# Designing a minibinder against an AsnC family regulator

The target is an AsnC family transcriptional regulator from Erysipelotrichales, possibly just one domain of it.

Target sequence: MDNLKLIDLLVQNPRASITDLADILGETEESVNSAKKELEDKKIICGYHTMVNWDKANIDHVDAMIGVSAKPERGSGYDKIAERIAHFPEVSSLFLMSGNSEFLVNVNGKTMREVADFVGEKLAPIEGVAATVTMFVLKKYKVNGVTMDLHSEAGDERMPVSA

Starting binder sequence: RRIFKDLEAYEEYKEALDDFFEEVEENPDDDDLVVNIKLPIEDDGGKKRTMKTRFQQGPGTIEHRLEDR

Every structure and outcome here is a computed prediction, with nothing measured in a lab.

## The binder's helix and strands

What is the binding outcome of glutamate in place of the binder's Asp43, together with tyrosine in place of Met51? A predicted reduction, so the starting design stays. Asp43 originally rests against target Glu127, while Met51 grazes target Gly120 and Ala124. A rigid ring may fit poorly there, but the mutant cannot be placed reliably on the target, and neither substitution can be blamed alone.

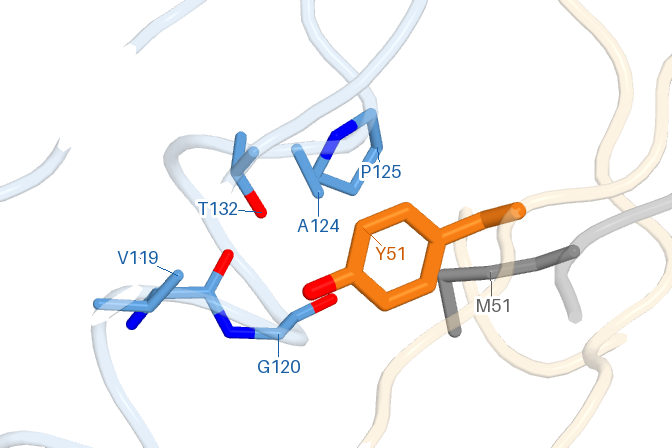
Tyrosine in place of Met51, overlaid on the earlier pose near target Gly120 and Ala124, with the old side chain gray, the new one orange and target residues blue. These views use one predicted model apiece and draw its polar contacts as dashes; some don't hold up in repeat predictions, and the text doesn't count them.

How would you characterise glutamate in place of Lys14, combined with isoleucine in place of Leu66? Predicted binding is impaired, and both are dropped. Lys14, on the binder's helix, forms salt bridges with target Asp117 and Glu121; Leu66, on its third strand, lies against target Ala124 and Ala130. Glutamate could repel the target's acids, though the mutant's pose is uncertain and the substitutions' effects are entangled.

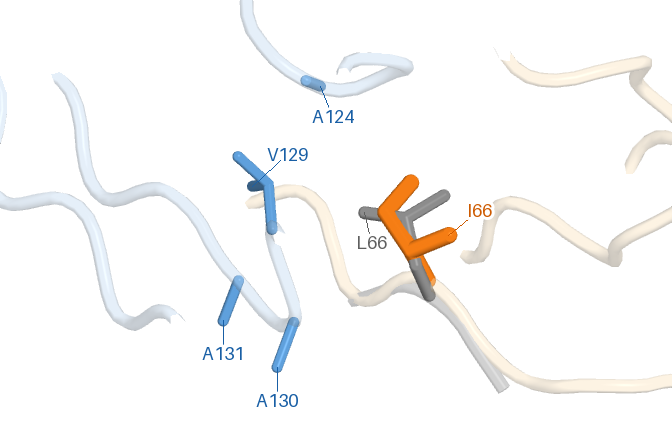
Isoleucine in place of Leu66, beside target Ala124, Val129, Ala130 and Ala131.

Does the binder do better with asparagine in place of Leu17? No, it is predicted to do far worse, and leucine stays. This helix residue sits against target Ala116, and the mutant has no dependable pose. A shorter, polar amide probably cannot replace leucine's nonpolar packing.

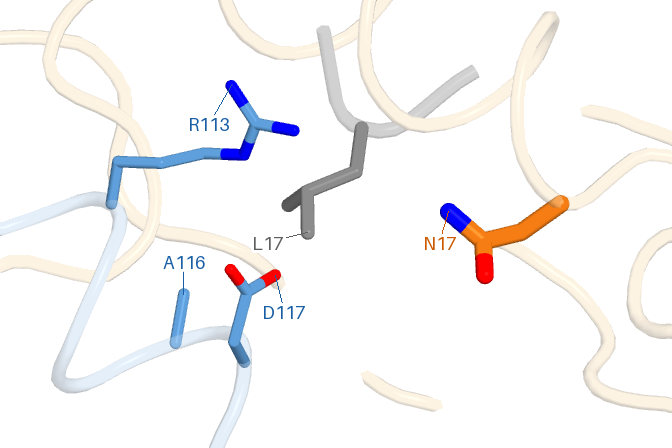
Asparagine in place of Leu17, overlaid on the earlier pose near target Arg113, Ala116 and Asp117.

Would lysine in place of Arg49 make a stronger or weaker binder? Neither; the prediction is comparable, so arginine stays. From the second strand, Arg49 hydrogen-bonds to the backbone of target Val129. Lysine keeps that bond and also reaches the backbones of target Ala124 and Ile126. However, the pose shifts: binder Tyr13 gains contacts while binder Ile62 loses its backbone pairing with target Thr134. The gains and losses may cancel.

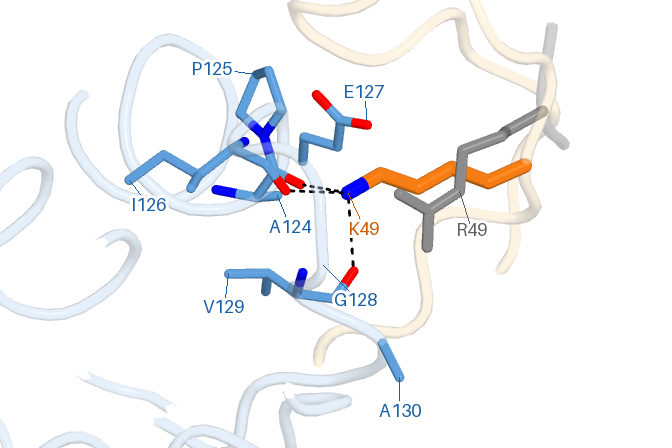
Lysine in place of Arg49, beside the target stretch from Ala124 to Ala130.

Is leucine in place of Gly60 a gain, a loss or neutral? A large predicted gain, making this mutant the best design so far. Glycine, on the third strand, only skims target Thr134, Met135 and Phe136. Leucine settles against target Met112 and Phe136, probably covering a hydrophobic patch that glycine leaves open. Binder Leu17 also gains contact with target Asp117.

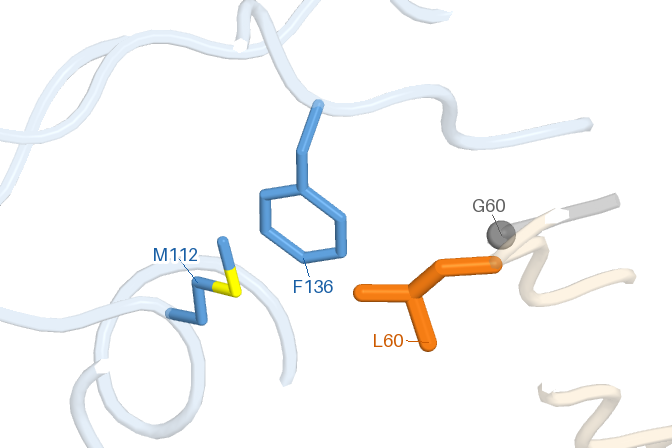
Leucine in place of Gly60, with target Met112 and Phe136.

With Leu60 carried forward, what comes of arginine in place of Glu63? No meaningful shift in predicted binding, so glutamate stays. Either residue lies against target Val133 from the third strand. Charge seems to matter little beside this nonpolar neighbour.

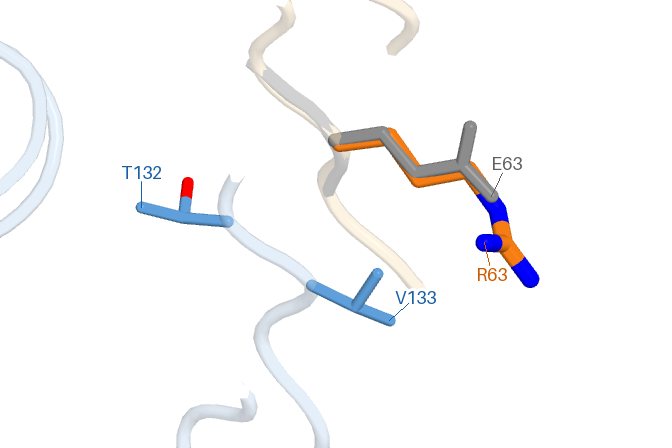
Arginine in place of Glu63, with target Thr132 and Val133.

## Around the target's loop

How would you describe binding with isoleucine in place of Leu66, this time alone? Impaired in the prediction, and leucine stays. Isoleucine preserves the backbone hydrogen bond with target Ala130 but loses the packing against target Ala124 and Ala130. Binder Asp44 also loses its salt bridge to target Arg84 and its backbone bond to target Pro125. Since the two side chains are isomers, shape is the likely cause.

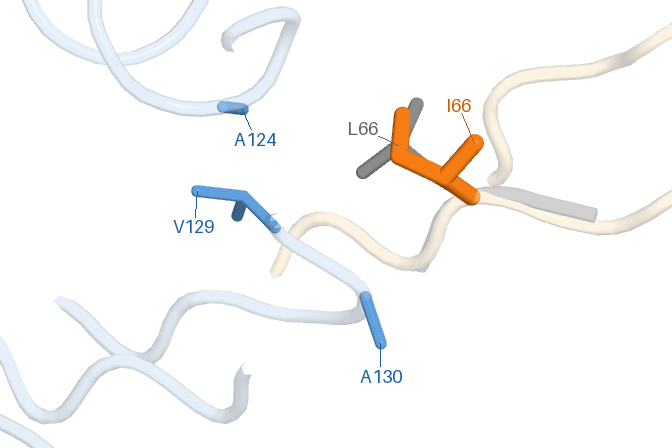
Isoleucine in place of Leu66, with target Ala124, Val129 and Ala130.

Is binding better with proline in place of Lys48? No, it is modelled as far worse, and the mutant is dropped. Neither residue holds a steady contact with the target, yet binder Asp43 parts from target Glu127, and binder Asp44 loses its bonds to target Arg84 and Pro125. Proline restricts the backbone and lacks an amide hydrogen, so it may distort the second strand and the preceding loop.

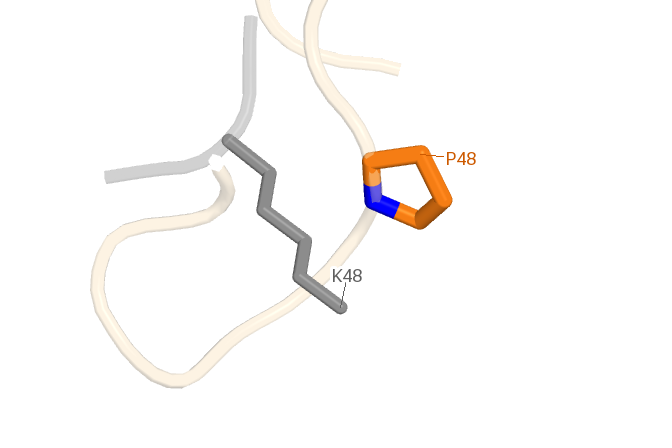
Proline in place of Lys48, with the old binder overlaid on the new pose and no target residue near enough to draw.

## The helix face and the hydrophobic patch

Would you expect a stronger or weaker binder with glutamine in place of Lys14? Stronger, by prediction, and this becomes the best design so far. In the design carrying Leu60, Lys14 no longer makes its original salt bridges and only brushes target Asp117. Glutamine hydrogen-bonds to target Arg113, Asp117 and Glu121, and its backbone also bonds to Arg113. An amide both donates and accepts hydrogen bonds, which plausibly suits this mix of charges.

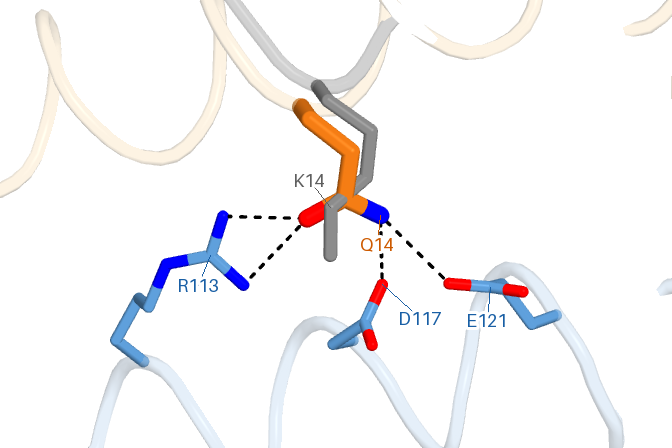
Glutamine in place of Lys14, with target Arg113, Asp117 and Glu121.

Does methionine in place of Tyr10 count as gain, loss or neutral? A predicted loss, so tyrosine stays. Methionine packs against target Glu121, which tyrosine hardly reaches from the helix. But binder Ile3 loses contact with that glutamate, and binder Phe21 with target Phe136, which may outweigh the closer fit and the new contacts of binder Tyr13.

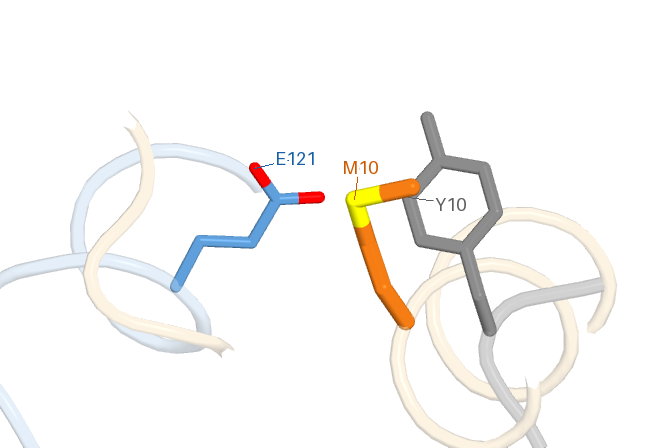
Methionine in place of Tyr10, beside target Glu121.

What follows from phenylalanine in place of Arg49 plus histidine in place of Leu60? A large reduction in predicted binding; neither is kept. Phenylalanine's side chain cannot reproduce arginine's hydrogen bond to target Val129, and histidine is a more polar partner for target Met112 and Phe136. No trustworthy pose emerges, and either substitution or both could be responsible.

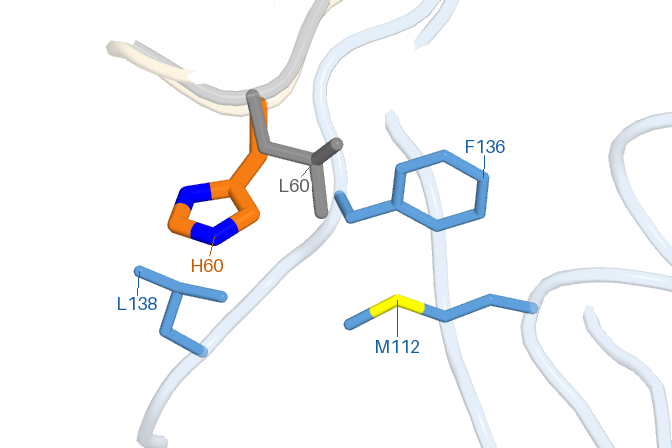
Histidine in place of Leu60, with target Met112, Phe136 and Leu138.

How would you characterise phenylalanine in place of Tyr10? Predicted binding is greatly impaired, and tyrosine stays again. Phenylalanine lies closer against target Glu121, but the backbone of binder Gln14 loses its bond to target Arg113. Both replacements lack tyrosine's hydroxyl, suggesting that it matters, although the contacts do not show how.

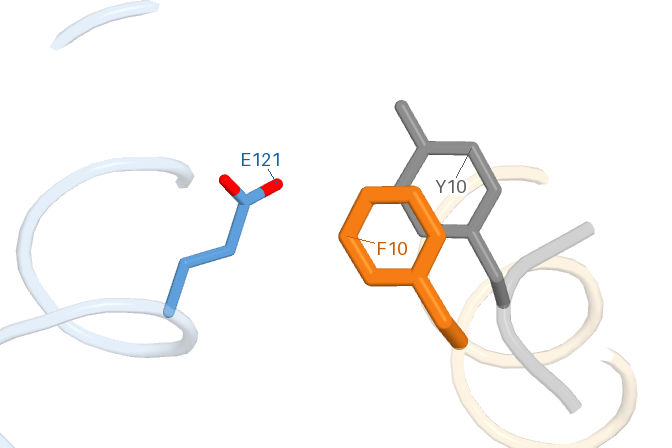
Phenylalanine in place of Tyr10, beside target Glu121.

Does glutamate in place of Asp18 give better binding? No, the prediction is worse, so aspartate stays. Asp18 forms a salt bridge from the helix to target Arg113, whereas glutamate scarcely meets it. The backbone bond from binder Gln14 to that arginine also disappears. With the charge unchanged, the extra length probably spoils the geometry.

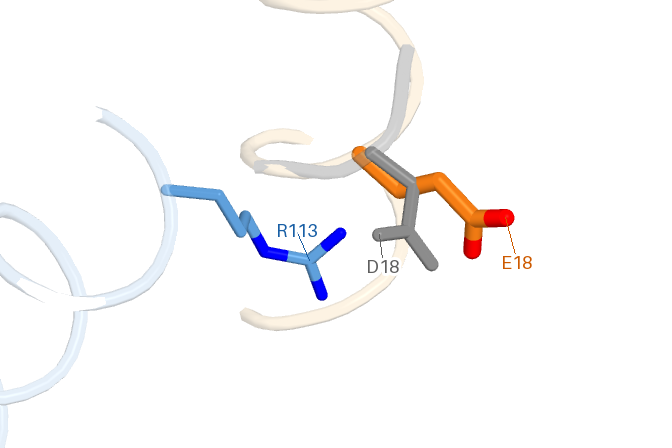
Glutamate in place of Asp18, beside target Arg113.

## The periphery and the central contacts

Is the binder stronger or weaker with histidine in place of Glu23 and glutamate in place of Gln56? Stronger, as computed, and both enter the best design so far. Neither position, on the helix and second strand respectively, touches the target steadily before or after. The contacts do not explain the gain, and neither substitution can take the credit alone.

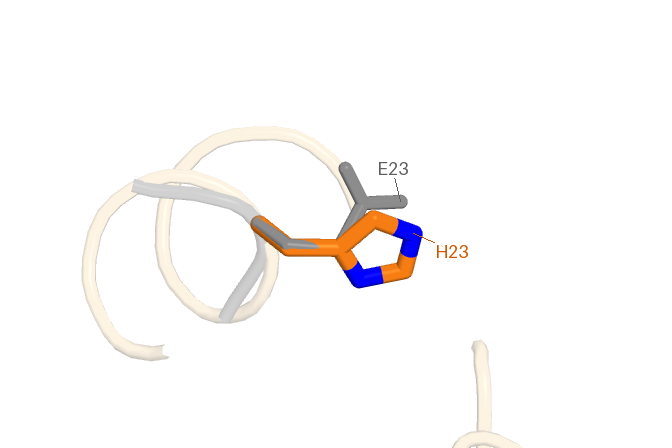
Histidine in place of Glu23, with no target residue close enough to show.

Would you label phenylalanine in place of Met51 a gain, a loss or neutral? A large predicted loss, so methionine stays. The ring presses against target Gly120 and Ala124, which methionine only grazes. Meanwhile binder Gln14 loses its backbone bond to target Arg113 and its bond to target Asp117, and binder Leu17 leaves that aspartate. Bulk here may push the helices apart, which would also fit the earlier mutant containing Tyr51.

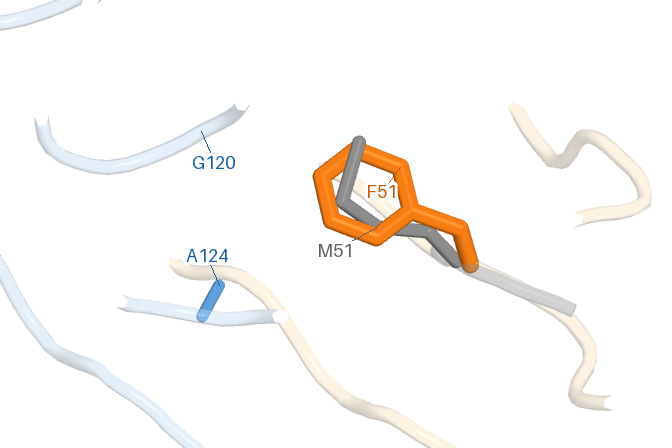
Phenylalanine in place of Met51, with target Gly120 and Ala124.

What is the outcome of tyrosine in place of both Phe21 and Leu66? A large predicted reduction, and the pair is dropped. Phe21 nestles among target Met112, Arg113, Ala116 and Phe136, while Leu66 fits against target Ala124 and Ala130. A buried hydroxyl at the first site or crowding at the second could be costly, but the mutant has no reliable pose and the effects cannot be separated.

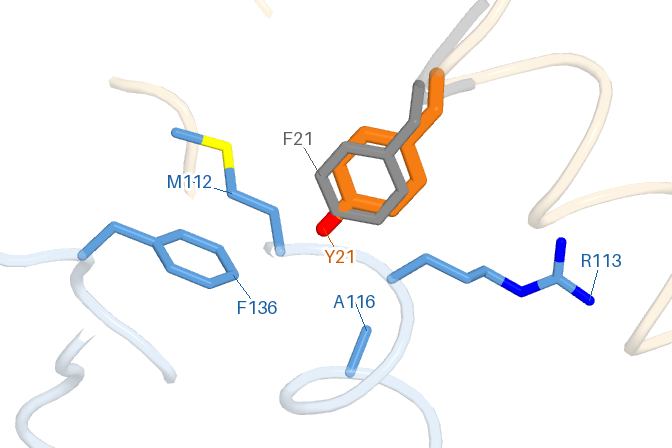
Tyrosine in place of Phe21, with target Met112, Arg113, Ala116 and Phe136.

How does binding fare with glutamate in place of Leu17 and glutamine in place of His64? It is predicted to be severely impaired; neither is kept. Leu17 now rests against target Arg113 and Asp117. His64 covers target Val119, Gly120 and Ala124 and pairs its backbone with target Thr132. The mutant's placement is unresolved, so an acid beside target Asp117 and the missing ring both remain possible causes.

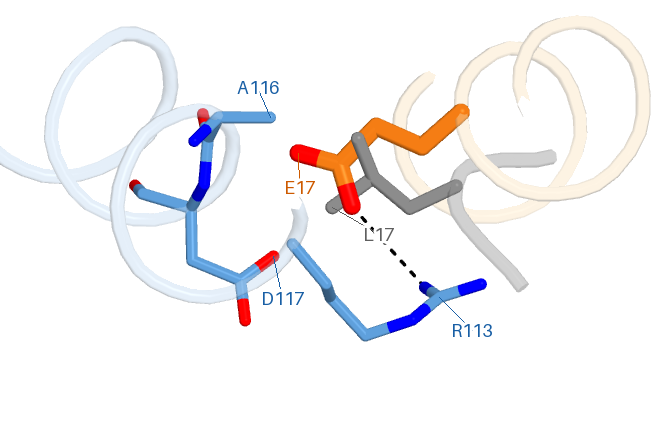
Glutamate in place of Leu17, with target Arg113, Ala116 and Asp117.

Does the binder bind better with tryptophan in place of Leu66? No, far worse in the prediction, and leucine stays. Tryptophan keeps the contacts with target Ala130, hydrogen-bonds to the backbone of target Ala124 and reaches target Pro125. However, binder Asp43 and Asp44 lose their hold on that proline, and Asp44 also leaves target Ile126. The large ring appears to displace the binder's loop.

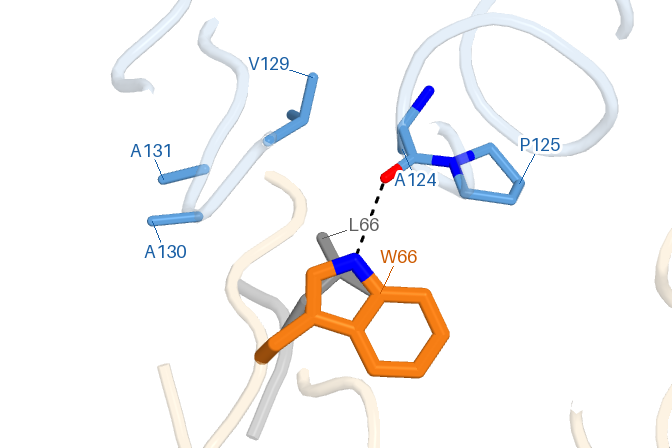
Tryptophan in place of Leu66, near target Ala124, Pro125 and Ala130.

## The whole interface

The best design overall carries Gln14, His23, Glu56 and Leu60. It is predicted to bind far better than the starting design, and its interface is modelled with confidence.

Final binder sequence: RRIFKDLEAYEEYQEALDDFFEHVEENPDDDDLVVNIKLPIEDDGGKKRTMKTRFEQGPLTIEHRLEDR

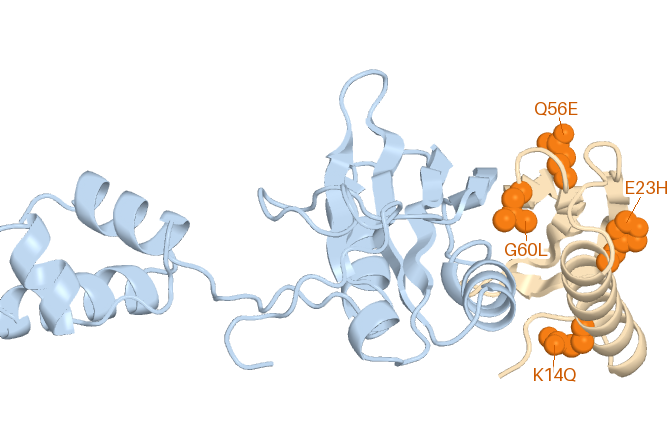
The final complex, with the target pale blue, the binder pale orange and the side chains that differ from the start as orange spheres.

The predictions favor hydrophobic cover for target Met112 and Phe136, supplied by binder Leu60 and Phe21. Along the binder's helix, they favor tyrosine at 10, leucine at 17, a short acid at 18 for target Arg113, and glutamine at 14 for the mixed charges of target Arg113, Asp117 and Glu121.

Binder Ile62, His64 and Leu66 pair their backbones with the target's strand. Leucine is the best fit tried at 66, while position 63 tolerates a charge reversal. Binder Asp44 holds the target's loop and Arg84, and either arginine or lysine at binder position 49 can hydrogen-bond to that loop's backbone.

The predictions argue against aromatic bulk at binder positions 51 and 66, polar residues at 17, and proline at 48. A new local contact is no assurance of a better design, especially when it costs the hydrogen bonds of binder Gln14 or Asp44.